Q: The target is a vertebrate acireductone dioxygenase: MVQAWYMDDSAEDQRKPHRLQQDVPVSLEQLKALGVDSLSLDADRYESDPELAKIRKENNYTWMDIITIHKDTMPNYEEKLKIFYEEHLHLDDEIRYILEGSGYFDVRDQKDKWIRIFMQKGDMITLPAGIYHRFTLDENVGVYIYIYIYMPLPLGNHHLCCRHVPFRIM

The starting design is an 85-residue minibinder: SPVSFRVKKRLLRIILQKGRKPTPEGRKKVRRFRELFMLLRRARKENDEEEFDRVVQQLLDLFPDEDREEAKEILEELKREFFGR

How does it sit?

A: All structures and binding outcomes here come from computation, and none is measured. On binder helix 1, K8 and K9 form salt bridges with target D93 and D92, while F5, L12 and L16 cover target M151, L91 and L89. On helix 2, R27 and R31 reach target D112, and V30 joins loop residue P22 against target Y132.

Q: Binder R27 bridges target E87 and D112 and lies against R108 and Y132. How does R27Y stack up against the starting design?

A: Far behind it in the predictions, with no reliable pose. Tyrosine has no positive charge, so it probably forfeits both salt bridges.

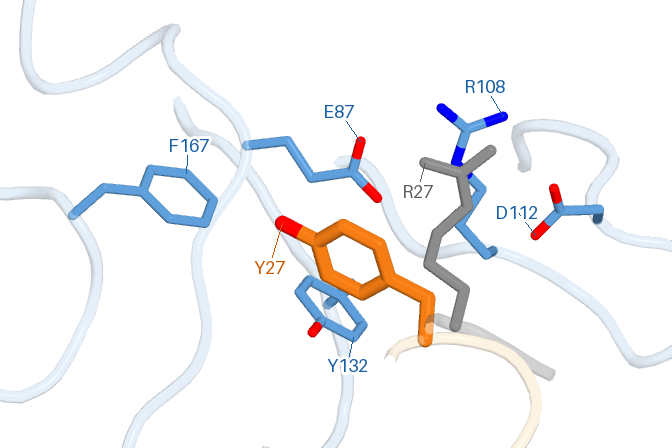
R27Y overlaid on the earlier pose, with the old side chain gray, the new one orange, and target E87, R108, D112 and Y132 blue. Here and below, any dashes link polar atoms that lie close in one sampled model; the discussion ignores those that don't recur across predictions.

Q: Binder R20 grazes target Y132, and R31 bridges D112 and hydrogen-bonds to the Q110 backbone. Would R20A, R27K and R31E together raise or lower predicted binding?

A: Lower it, most likely. K27 keeps both bridges, but E31 only rests against Q110. An acid near D112 is a plausible cause, though no swap is isolated.

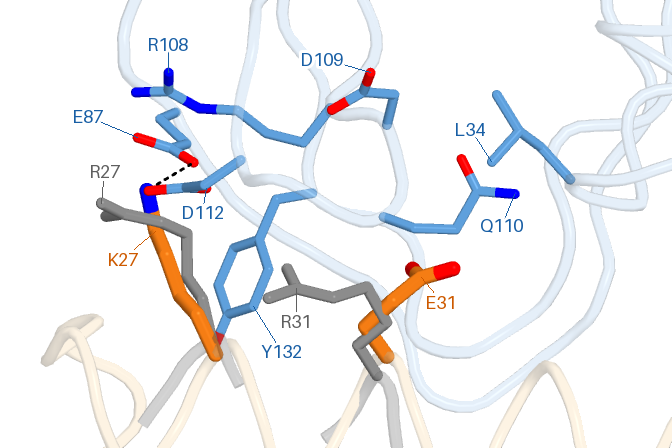
R27K and R31E with target E87, Q110, D112 and Y132.

Q: Besides bridging target D93, binder K8 touches A129 and hydrogen-bonds to its backbone. How does K8R fare?

A: It is predicted to fare better and becomes the current lead. R8 retains only the D93 bridge. Its broad guanidinium group may pair better with aspartate, but the contacts alone don't explain the gain.

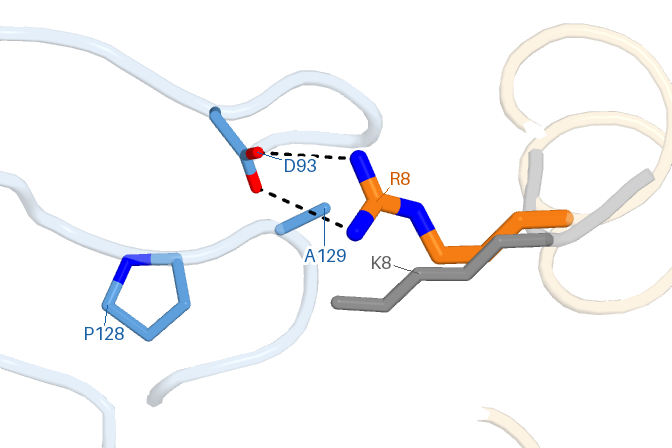
K8R with target D93, P128 and A129.

Q: Binder L16 rests on target L89, R20 now brushes C162, and R27 holds its two acids. Any binding benefit from L16M, R20V and R27N?

A: None; the set is a large predicted liability, with no dependable pose. Neutral, shorter asparagine probably cannot replace R27's bridges, though the other swaps may contribute.

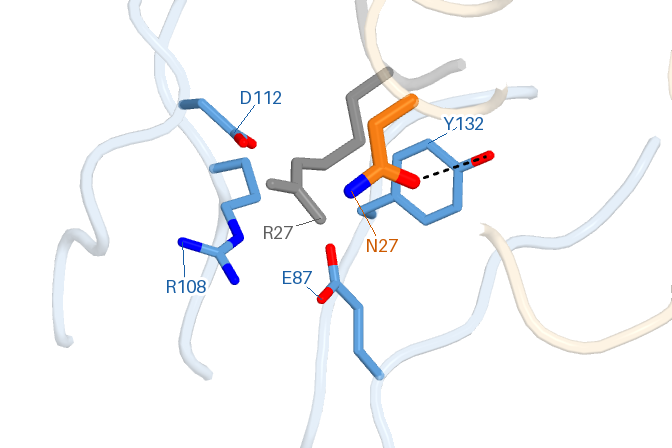
R27N with target E87, R108, D112 and Y132.

Q: Binder K9 bridges target D92, R31 bridges D112, and R34 touches G130 and hydrogen-bonds to the backbone of target L34. Where does a candidate with K9Y, R31K and R34H stand?

A: Far behind the current lead, as modelled. Its placement is uncertain, so losing the charge facing D92 is only one possible explanation.

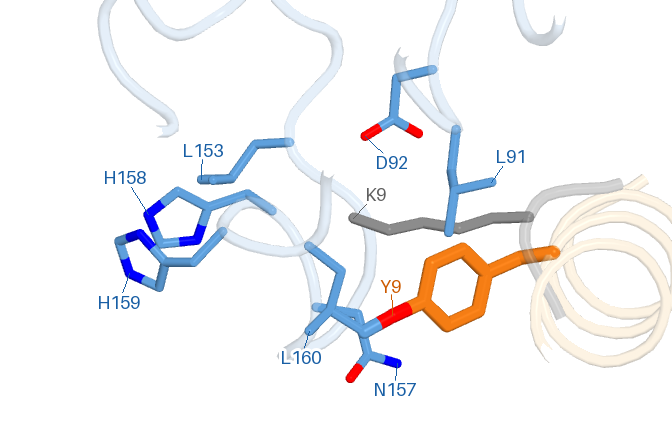
K9Y with target L91, D92 and L153.

Q: Binder P22 nestles against target E87 and Y132. Would P22Q be expected to raise or lower binding?

A: Neither; it would likely leave binding unchanged. Q22 only skims Y132, and binder R27 loses some packing. New contacts may compensate: binder R8 and L12 meet target A129, and binder K21 makes a backbone hydrogen bond with Y132. Proline stays.

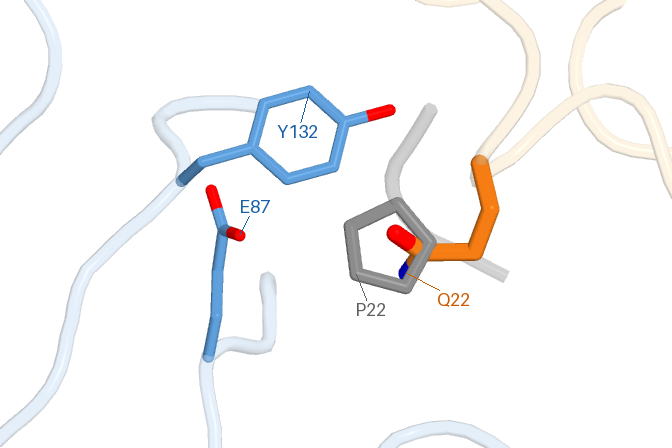
P22Q with target E87 and Y132.

Q: Binder R31 holds target D112 and the Q110 backbone. How does R31I fare alone?

A: Far worse, by prediction. I31 still touches Q110 but makes neither the salt bridge nor the hydrogen bond, suggesting that this lead depends on those polar links.

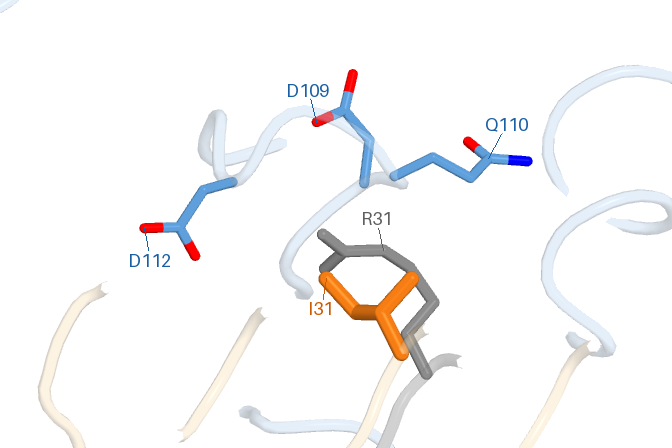
R31I with target D109, Q110 and D112.

Q: Binder R20 and P24 lightly touch target C162 and D112, respectively. Any benefit from R20K and P24R combined with R31L?

A: None; predicted binding falls. K20 has no stable contact, R24 only grazes D112, and binder R27 loses its packing there. L31 merely leans on Q110, so the missing polar links may again matter.

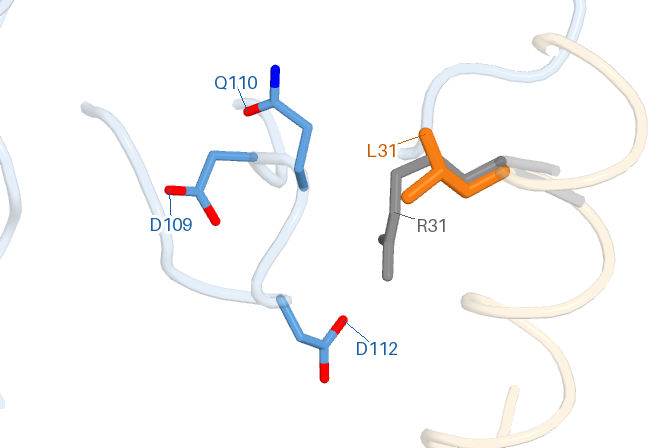
R31L with target D109, Q110 and D112.

Q: Binder R13 lies against target L91. How does R13I compare with the current lead?

A: Roughly level in the predictions, and it isn't kept. I13 also touches L91, suggesting that this contact needs side-chain carbons more than positive charge.

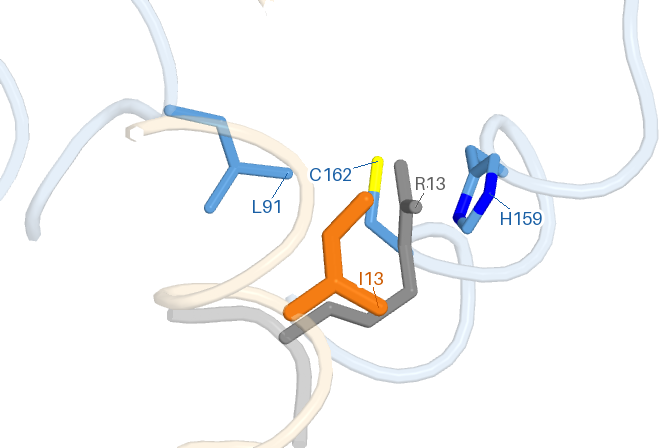
R13I with target L91, H159 and C162.

Q: Binder L16 meets target L89, P22 meets E87 and Y132, and R34 meets G130. Would L16Q, P22D and R34I strengthen or weaken binding?

A: Weaken it greatly, the predictions say, and no trustworthy pose emerges. Glutamine may suit L89 poorly, and aspartate may repel E87, but their effects can't be separated.

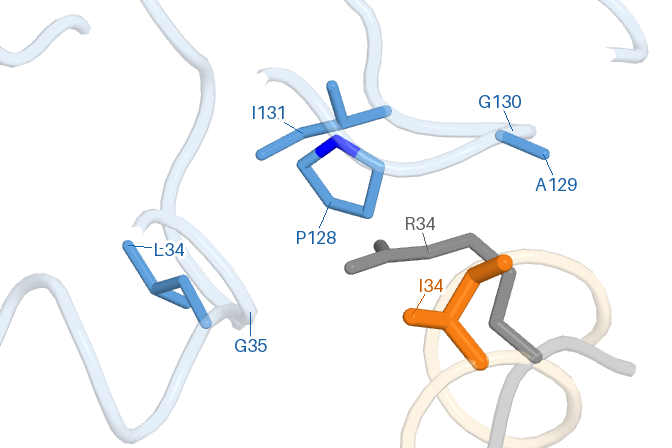
R34I with target P128, G130 and I131.

Q: Binder K9 lies along target L91 and L153 while bridging D92; binder L40 has no lasting contact. How do K9R and L40Q fare alongside R34I?

A: Worse, as computed. The pose shifts, R9 keeps the bridge, and I34 touches G130 without the hydrogen bond to target L34. Q40 stays off the target, so any harm from it might come through the binder's own fold.

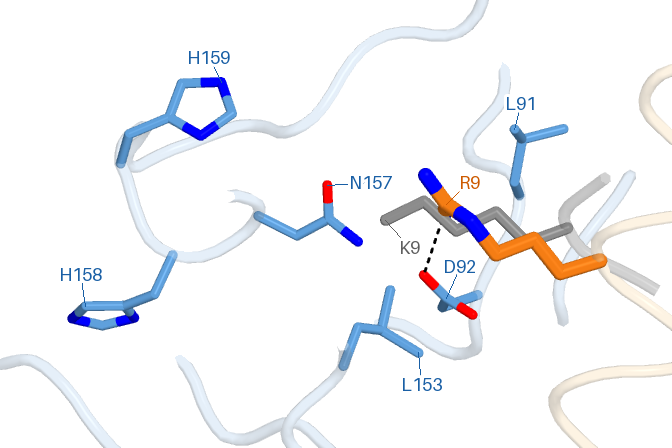
K9R with target L91, D92 and L153.

Q: Any benefit from L16V, R27E and R34M, at the binder positions facing target L89, the E87 and D112 pair, and G130?

A: None. They are a severe predicted liability and leave the pose unresolved. Glutamate between two target acids probably brings repulsion, although the other swaps could also hurt.

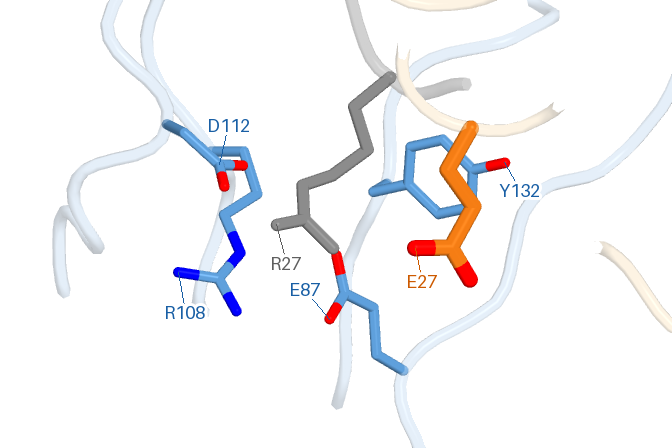
R27E with target E87, R108, D112 and Y132.

Q: Binder P2 has no steady partner, while K9 and R34 still meet target D92 and G130. How does P2I with K9R and R34I stack up?

A: Far ahead in predicted binding, making it the current lead. The pose shifts: I34 fits against target P128, G130 and I131, binder L12 gains A129 and G130, R9 bridges D92, and I2 brushes N60. Binder R31 loses its hydrogen bond to Q110.

Better nonpolar packing may explain the gain. Yet K9R and R34I also appear in the losing L40Q candidate, so adding I2, keeping L40, or both must matter.

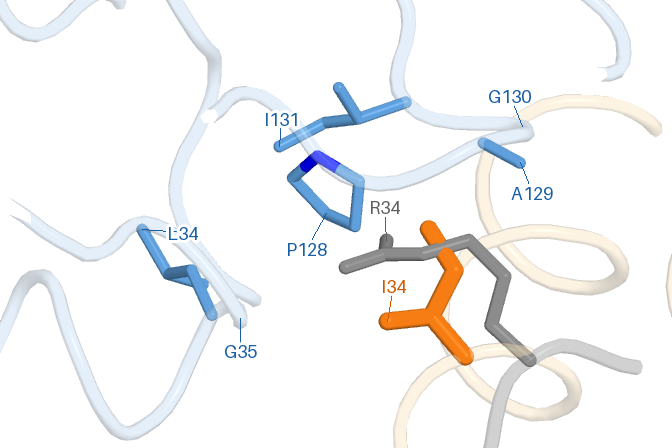
R34I with target P128, A129, G130 and I131.

Q: Binder R20 now touches target L91 and makes a backbone hydrogen bond with Y132. L16 covers target L89, and V55 on helix 3 has no stable target contact. Would L16F, R20M and V55A raise or lower predicted binding?

A: Lower it sharply. F16 and M20 only skim Y132, and binder R9, P22 and R31 each lose some packing. Phenylalanine may be too bulky beside L89, though all three swaps are suspects.

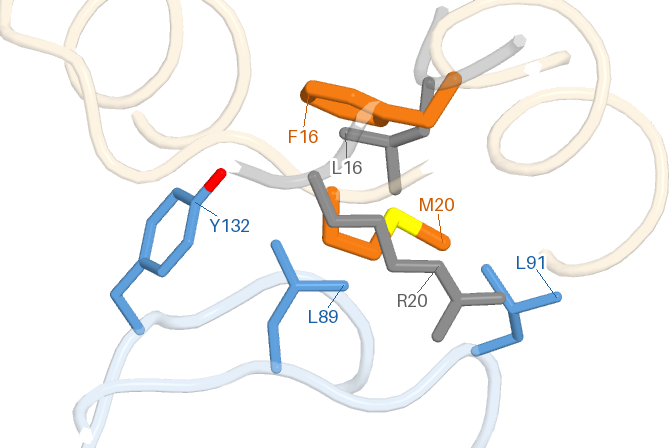
R20M and L16F with target L89, L91 and Y132.

Q: Binder S1 and G26 lack regular partners, and R13 touches target L91. How does a candidate with S1G, R13E and G26K fare?

A: Better, by prediction, and all three swaps enter the current lead. G1 stays free, E13 keeps L91, and K26 settles against target Y132, while binder R9 and R31 lose some packing. Lysine's long chain against the aromatic ring may help, but it isn't tested alone.

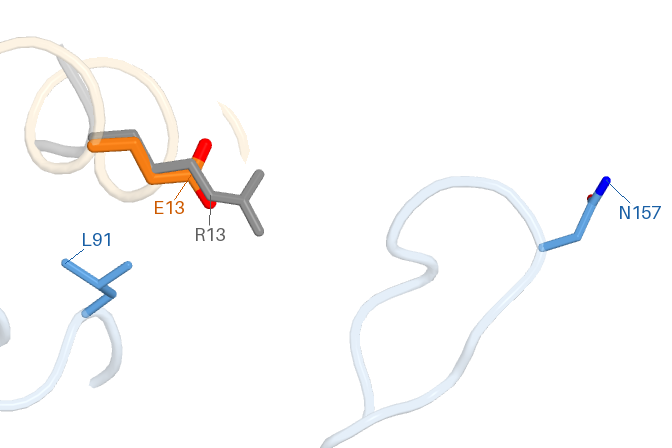
R13E with target L91 and N157.

Q: Binder R31 now hydrogen-bonds to the target D109 backbone, touches Q110 and bridges D112. Any benefit from R31V?

A: No predicted benefit, no harm, and arginine stays. V31 keeps only the Q110 contact, while binder E35 gains a hydrogen bond to Q110. That bond, or the remodelled interface, may cushion a loss that was costly with isoleucine in an earlier lead.

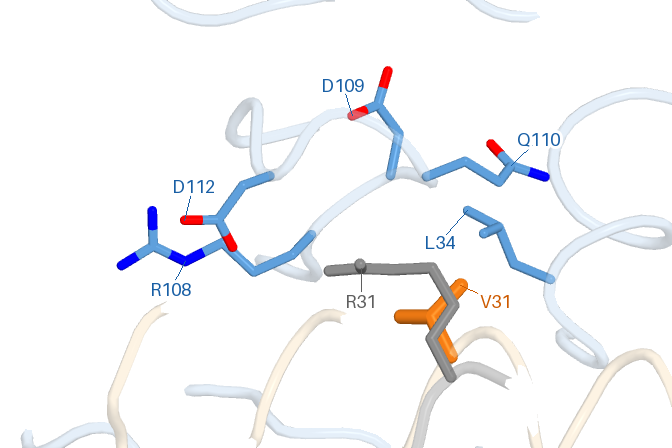
R31V with target D109, Q110 and D112.

Q: Binder R8 bridges target D93 and touches A129, K26 lies on Y132, and R31 bridges D112. Where do R8V, K26Y and R31N leave the design?

A: Far behind the current lead in the predictions, without a credible pose. Since position 31 can tolerate losing its charge here, the missing D93 bridge or a bulky ring at 26 seems likelier to matter.

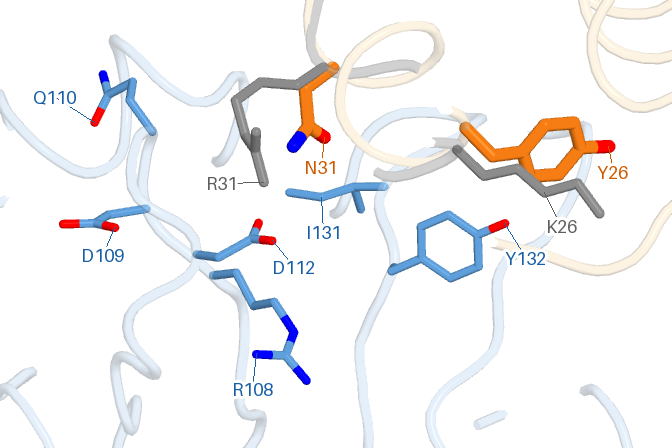
R31N and K26Y overlaid on the earlier pose, with target D109, Q110, D112 and Y132.

Q: Binder R20, P22 and V30 all meet target Y132. Would R20K, P22L and V30S be expected to raise or lower binding?

A: Lower it greatly, most likely. L22 keeps proline's partners, and S30 adds a hydrogen bond to the target G130 backbone. However, K20 disengages, binder K26 leaves Y132, and R31 loses its bond to D109. The new bond probably cannot offset a loosened loop region.

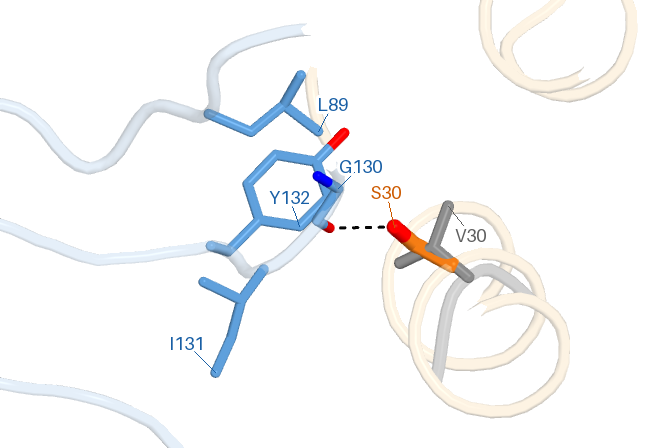
V30S with target L89, G130, I131 and Y132.

Q: Which design comes out best overall?

A: The one carrying S1G, P2I, K8R, K9R, R13E, G26K and R34I, which has a confidently modelled interface and is predicted to bind far better than the start: GIVSFRVRRRLLEIILQKGRKPTPEKRKKVRRFIELFMLLRRARKENDEEEFDRVVQQLLDLFPDEDREEAKEILEELKREFFGR

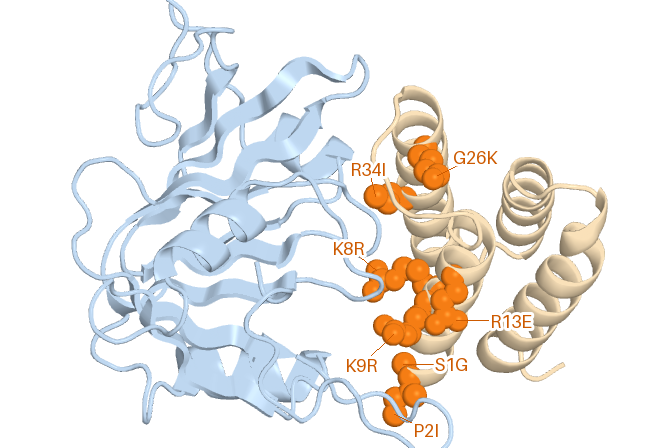
The final complex, with the target pale blue, the binder pale orange, and side chains that differ from the start as orange spheres.

Q: What does this target want from a binder?

A: The predictions favor positive side chains facing its acids: arginine at binder position 8 for D93, at 9 for D92, and at 27 for E87 and D112. Arginine at 31 also serves D112, though valine does about as well in the final design.

They favor nonpolar packing alongside those bridges, with binder I2 on target L153, F5 on M151, L12 on L91, L16 on L89, and I34 on P128, G130 and I131. Binder R20, P22, K26 and V30 surround target Y132, while position 13 accepts varied chemistry. Support for most of these comes from modelled contacts or combined swaps.

The predictions argue against removing the positive charge at 27. From combined swaps only, they also discourage uncharged residues at 8 or 9 and replacing L16 or R20.